# Side-chain replacements in a minibinder for an acyl carrier protein

The starting design was an 85-residue minibinder that laid its first and third helices against an acyl carrier protein from Actinomycetes.

Target: MKYGDLRSILVEAAGSVQQLDDGQEIIDADLYDLGYDSLALMEMAARIKERFDVDIPDEEVTDLRTLRHILDRVNSSTGATA

Starting binder: MSPEVRRLYERLRALIRAPVLDEREARDIERDLDAMIRRDEREVAGKDTAEARAKRFSIPYYKEMKKMLEQARERNAAALAAAHQ

In silico complex, binder last:
Amino acid sequence: MKYGDLRSILVEAAGSVQQLDDGQEIIDADLYDLGYDSLALMEMAARIKERFDVDIPDEEVTDLRTLRHILDRVNSSTGATA
Amino acid sequence: MSPEVRRLYERLRALIRAPVLDEREARDIERDLDAMIRRDEREVAGKDTAEARAKRFSIPYYKEMKKMLEQARERNAAALAAAHQ
């Protein structure tokens, strides 16, 4: 999974919660400080499971504060066998 | 997320983002969340159908919404207490 994929999933999961400009780099931004919440992160985890077949427990995904942490978590689970 | 879950989530977000917490709406959302959890837990009990599995995925969303609502009420109560000091 690439950063662009995860950024798109965040936009889809949040609905109308946050509008992000194309040039806005948020990979290291604290997602809760940006206005996202635990339910948006749970929906992201559901979409990641659907698209990439990676299962991140709700308790774990809500503790990941940045897109970088989520990206690293997903890619550590999908490595090796591809 | 199902459309049913998303509709209640949007009500909750509107409540939390409002400048003043609407206590009537907060009670209505809490009642609806409790009803949805009870309904879905009852409907999935002892079943392993595709429908039961889908409803099992809704229950965590409703439970997390209850946590978010409780936290919003606590923040509102703390803000009111501070304002009266």

All structures and outcomes here were computed rather than measured, and real binding may differ.

The target's Leu39 sat at the centre, surrounded by the binder's Tyr9 from helix 1 and Tyr61, Glu64, Met65 and Met68 from helix 3. Around this greasy patch, Tyr9, Glu64 and Tyr61 hydrogen-bonded to target Asp37, Ser38 and Glu43, respectively. Each mutant was compared with the baseline, the best design up to that point.

## D40L and F57R

Together, D40L and F57R improved predicted affinity. Leucine removed a charge from helix 2, and arginine added one to helix 3. Neither position touched the target steadily before or after, so the contacts did not explain the gain. Both replacements entered the baseline.

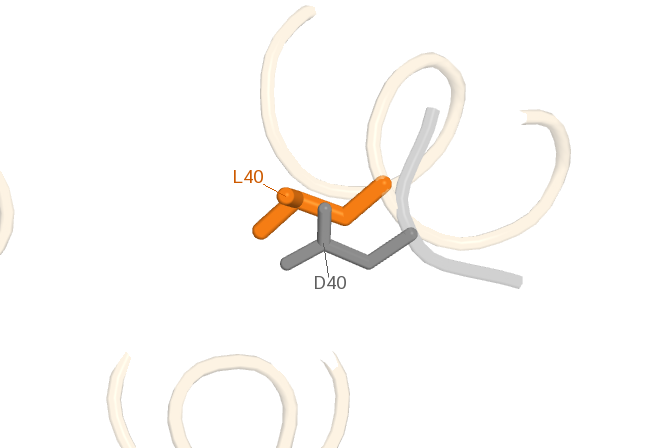
D40L, with the old side chain gray and the new one orange; target residues, blue elsewhere, are too distant to draw. Dashes in these pictures mark polar contacts in a single prediction; the text counts only contacts that most of the models share.

## R13E and Y61F

With R13E and Y61F, the binder was expected to bind far less avidly, and it had no reliable pose. Binder Arg13 by now only grazed target Ala14 and Asp37, while Tyr61 hydrogen-bonded to target Glu43. A new acid near Asp37, the missing hydroxyl, or both could have been responsible.

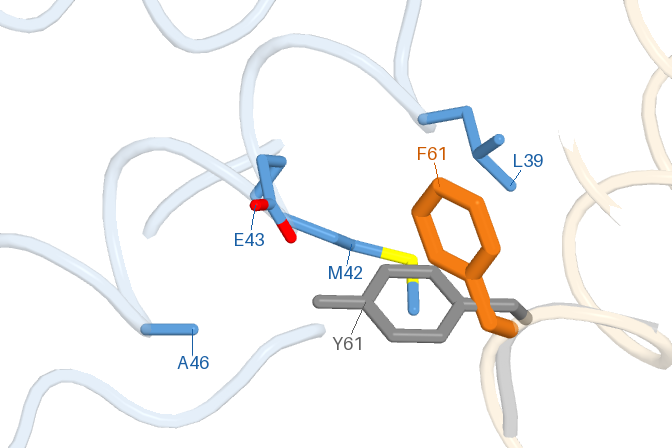
Y61F laid onto the earlier pose, beside target Leu39, Met42, Glu43 and Ala46.

## Y61K

When the binder carried Y61K, its predicted affinity fell steeply, and it could not be placed with confidence. Lysine might have paired with target Glu43, but its flexible chain probably could not replace a ring lying across Leu39 and Met42 of the same helix.

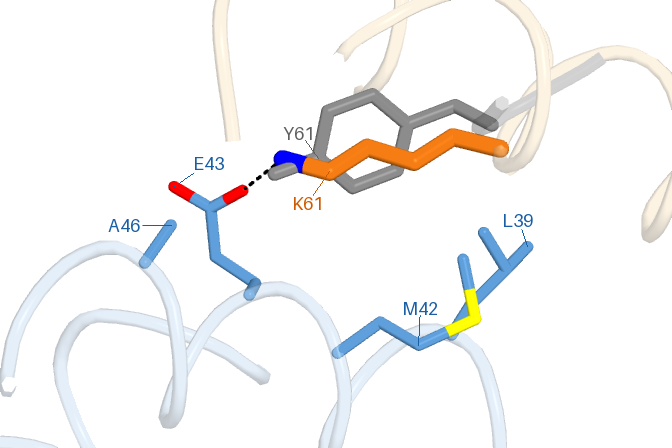
Y61K beside target Leu39, Met42, Glu43 and Ala46.

## Y9I

Y9I was a large loss for modelled binding, leaving no dependable pose. The tyrosine had rested against target Asp37 and Leu39 and hydrogen-bonded to the aspartate. Isoleucine is hydrophobic too, but offers no side-chain hydrogen bond and probably lacked the reach.

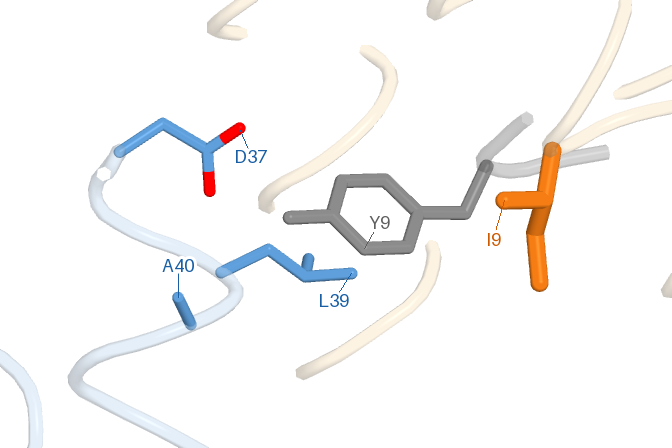
Y9I laid onto the earlier pose, beside target Asp37, Leu39 and Ala40.

## M1V

The M1V mutant was predicted to associate far less readily than the baseline. The binder's terminal methionine had leaned on target Glu43 and made a backbone hydrogen bond to it. Valine only brushed that glutamate, and binder Tyr61 also lost its packing there, suggesting that the longer side chain had supported this edge.

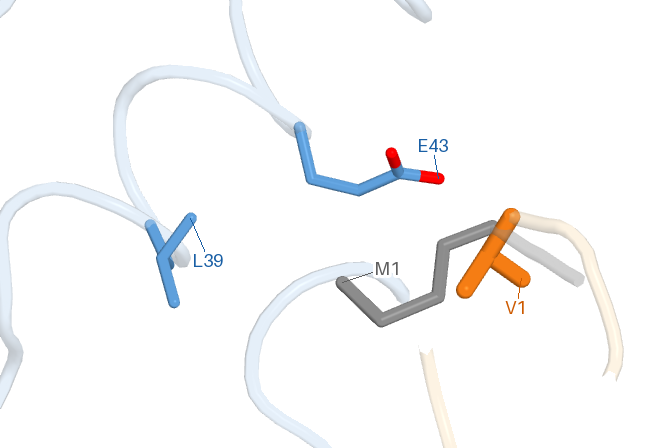
M1V beside target Leu39 and Glu43.

## L33I and E64S

L33I with E64S brought a sharp decline in predicted affinity and an uncertain pose. Binder Leu33, in helix 2, had made no lasting target contact, whereas Glu64 had hydrogen-bonded to target Ser38 and lain against Leu39 and Met42. Serine was plausibly too short, although the β-branched isoleucine might also have disturbed the fold.

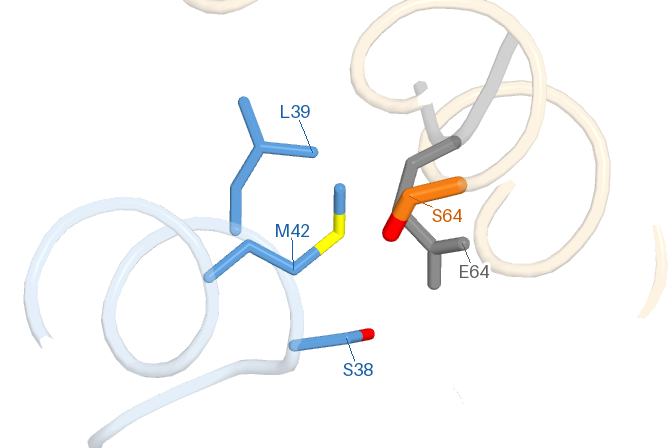
E64S beside target Ser38, Leu39 and Met42.

## R13V

With R13V, the binder was expected to bind far more avidly. Where arginine had skimmed target Ala14 and Asp37, valine settled against Val17 in a target loop. Binder Tyr9 now packed against Val17 too, and binder Arg17 hydrogen-bonded to that residue's backbone. A compact nonpolar side chain apparently let helix 1 fit the loop more closely. R13V was carried forward.

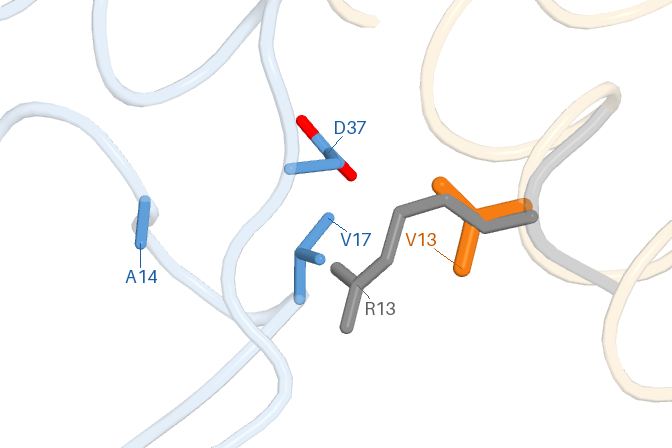
R13V beside target Ala14, Val17 and Asp37.

## Y61L

With Y61L in place, computed affinity dropped steeply. Leucine still met target Leu39 and Met42 but gave up both packing and hydrogen bonding with Glu43, and binder Met68 came off Leu39. Hydrophobic contact alone seemed insufficient here.

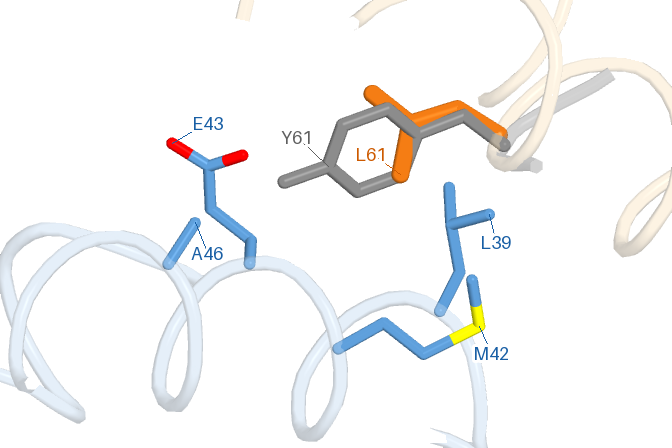
Y61L beside target Leu39, Met42, Glu43 and Ala46.

## Y9P and E64S

Y9P with E64S was a heavy loss for predicted binding, and no convincing pose emerged. The pair removed side chains that had covered target Leu39 and hydrogen-bonded to its neighbours Asp37 and Ser38. Proline may also have distorted helix 1, but the contributions could not be separated.

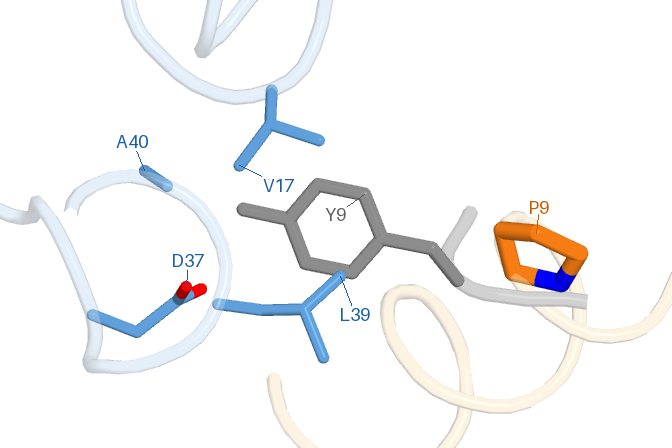
Y9P laid onto the earlier pose, beside target Val17, Asp37, Leu39 and Ala40.

## Y9D

The Y9D mutant was predicted to associate much less readily, with no trustworthy pose. The ring spanning target Val17, Asp37 and Leu39 gave way to a short carboxylate, which Asp37 would probably repel.

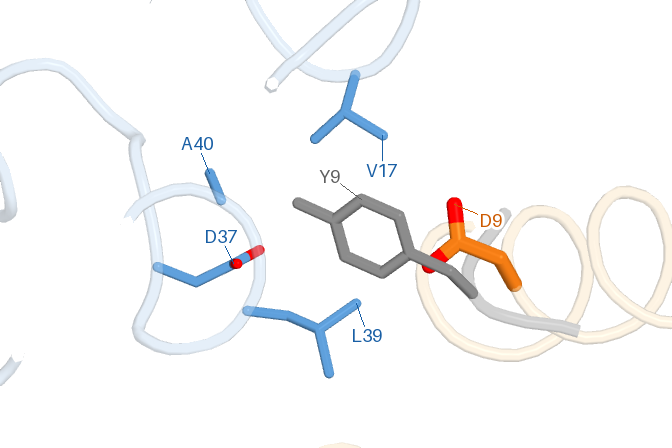
Y9D laid onto the earlier pose, beside target Val17, Asp37, Leu39 and Ala40.

## Y61F

Y61F alone produced a large decline in computed affinity. Phenylalanine preserved the packing against target Leu39, Met42 and Glu43, losing only the hydrogen bond to Glu43. Since the two side chains differ by just a hydroxyl, this was the cleanest indication that the bond mattered.

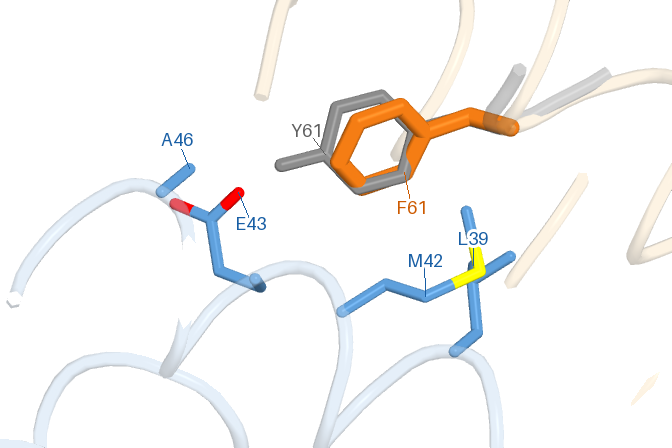
Y61F beside target Leu39, Met42, Glu43 and Ala46.

## P60Y and Y61M

With P60Y and Y61M, the binder was expected to bind far less avidly, and its placement became uncertain. Binder Pro60 had only lightly touched target Met42 and Asp58, and tyrosine may have crowded that spot. Methionine at 61 could not supply the hydrogen bond to target Glu43, so either replacement may have hurt.

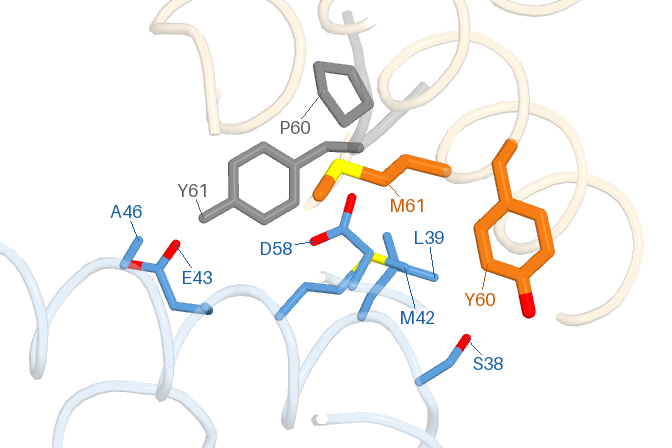
P60Y and Y61M beside target residues including Leu39, Met42, Glu43 and Asp58.

## M65E

When the binder carried M65E, predicted affinity fell sharply and no reliable pose remained. Methionine had lain against target Leu39. Glutamate would put a charge on that nonpolar surface, presumably at a high cost in lost hydration.

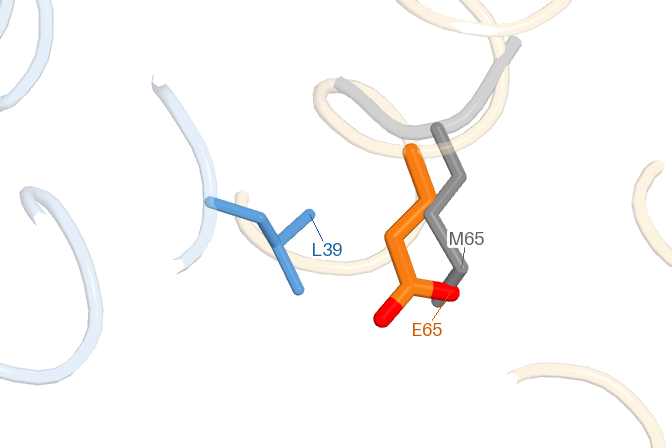
M65E laid onto the earlier pose, beside target Leu39.

## R6K and R17E

R6K with R17E was a major loss for modelled binding. From helix 1, Arg6 had hydrogen-bonded to the target backbone at Ala13 and Ala14, and Arg17 to target Gln18 and the backbone at Val17 and Gly35. Neither new residue held a steady contact, and binder Tyr9 and Met68 lost their packing on target Val17 and Leu39, respectively. Arginine's broad, hydrogen-donating head probably suited these backbone carbonyls, though neither replacement was tested alone.

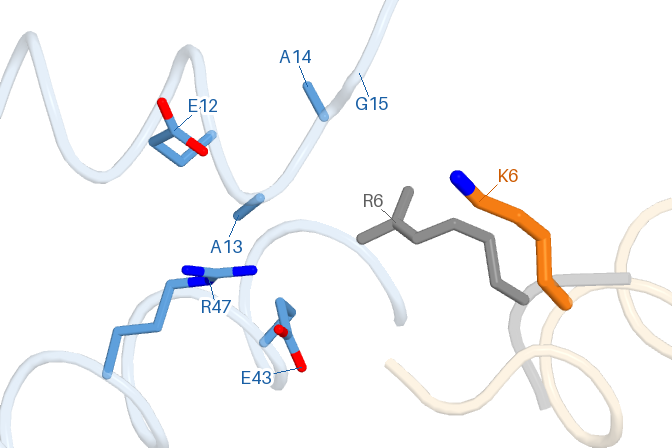
R6K beside target residues including Ala13, Ala14 and Arg47.

## P60L

The P60L mutant was predicted to associate more readily than the baseline. Leucine, like proline, merely grazed target Met42 and Asp58. However, binder Arg57, introduced earlier, gained a salt bridge to Asp58 and a hydrogen bond to the Met42 backbone. Removing proline may have relaxed helix 3 and repositioned the arginine. P60L joined the baseline.

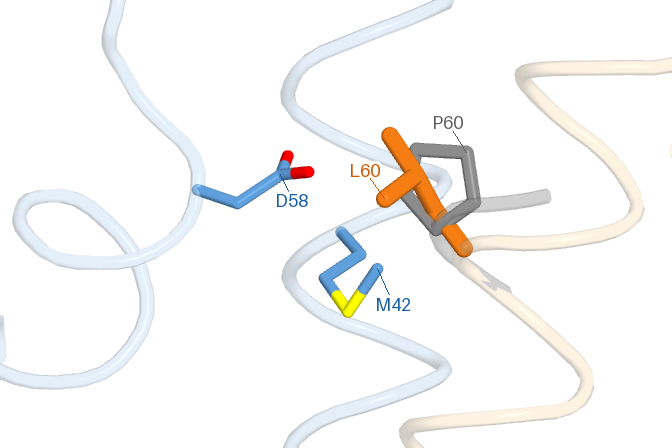
P60L beside target Met42 and Asp58.

## E64I

E64I caused a steep decline in predicted affinity. Isoleucine kept contact with target Leu39 and Met42 but lost the packing and hydrogen bond at Ser38, while binder Met68 slipped off Leu39. The position seemed to need both length and a polar tip.

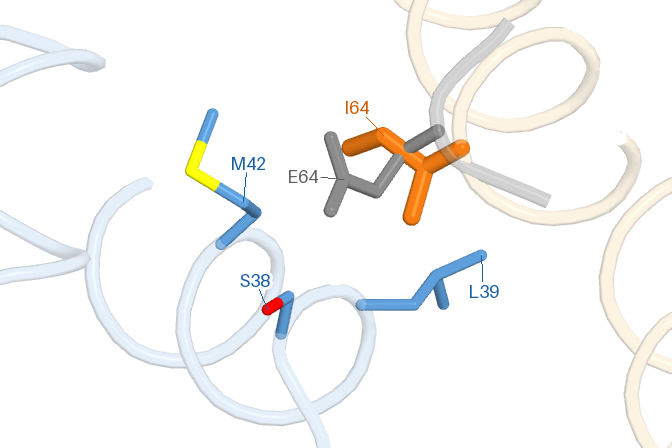
E64I beside target Ser38, Leu39 and Met42.

## E10D

With E10D, the binder was expected to bind less avidly. Glu10, on helix 1, had hydrogen-bonded to target Ser16, which aspartate hardly touched. The charge was unchanged, so the shorter reach was the likely cause.

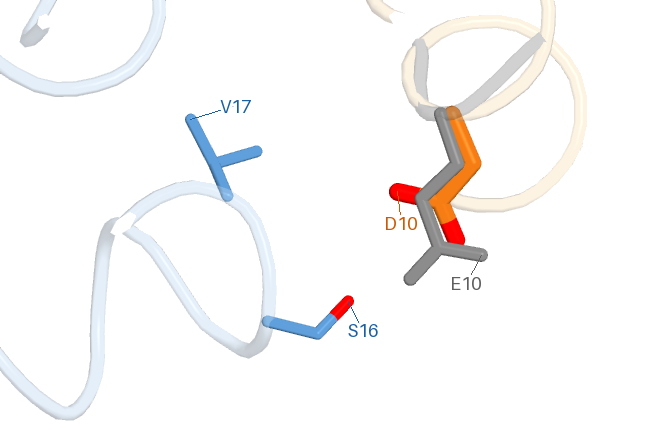
E10D beside target Ser16 and Val17.

## Y61I

Once the binder carried Y61I, computed affinity fell far below the baseline, with no credible pose. Isoleucine lacked the ring that had covered target Leu39 and Met42 and the hydroxyl that had reached Glu43, and both absences may have contributed.

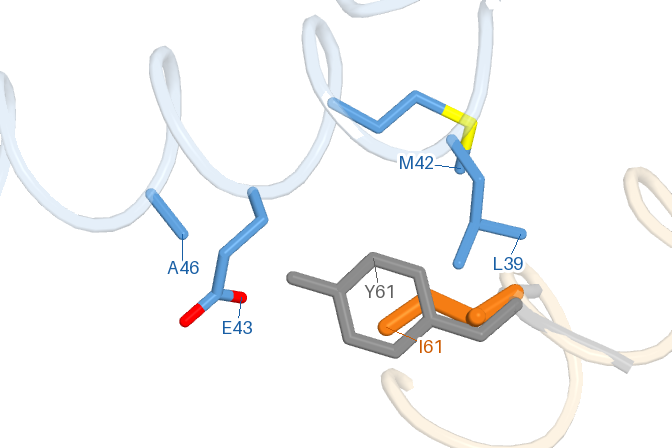
Y61I laid onto the earlier pose, beside target Leu39, Met42, Glu43 and Ala46.

## The design with R13V, D40L, F57R and P60L

The best design overall carried R13V, D40L, F57R and P60L. Its interface was confidently modelled, and it was predicted to bind far better than the starting design.

Final binder: MSPEVRRLYERLVALIRAPVLDEREARDIERDLDAMIRRLEREVAGKDTAEARAKRRSILYYKEMKKMLEQARERNAAALAAAHQ

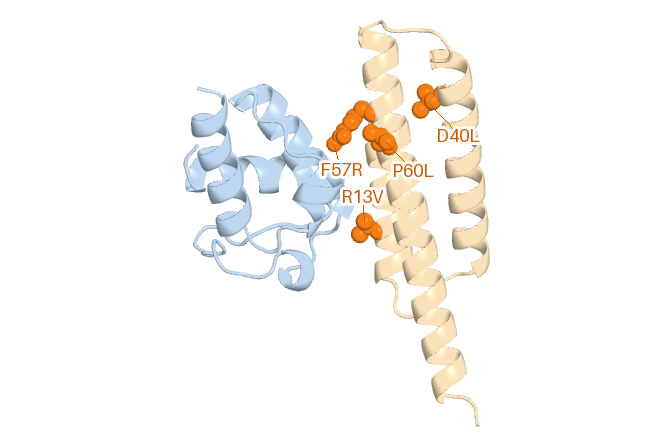
The whole final complex, with the target pale blue, the binder pale orange and side chains that differ from the start as orange spheres.

## What this target wants from a binder

The predictions favored nonpolar cover for target Leu39 and Met42, largely from side chains that also hydrogen-bonded nearby. On the binder, that meant tyrosines at 9 and 61 for target Asp37 and Glu43, and glutamate at 64 for target Ser38. Binder Met65 and the unvaried Met68 completed the cover, and Met1 flanked target Glu43.

Along the target loop around Val17, the favored binder had a compact valine at 13 and a long glutamate at 10, with arginines at 6 and 17 reaching the target backbone. Leucine was preferred to proline at binder position 60, apparently helping Arg57 pair with target Asp58.

The predictions argued against shortening these contacts, placing acids at binder positions 9 or 65, or giving up a hydrogen-bonding tip for plain hydrocarbon at 9, 61 or 64. Even the loss of the Tyr61 hydroxyl, with its packing intact, carried a large predicted cost.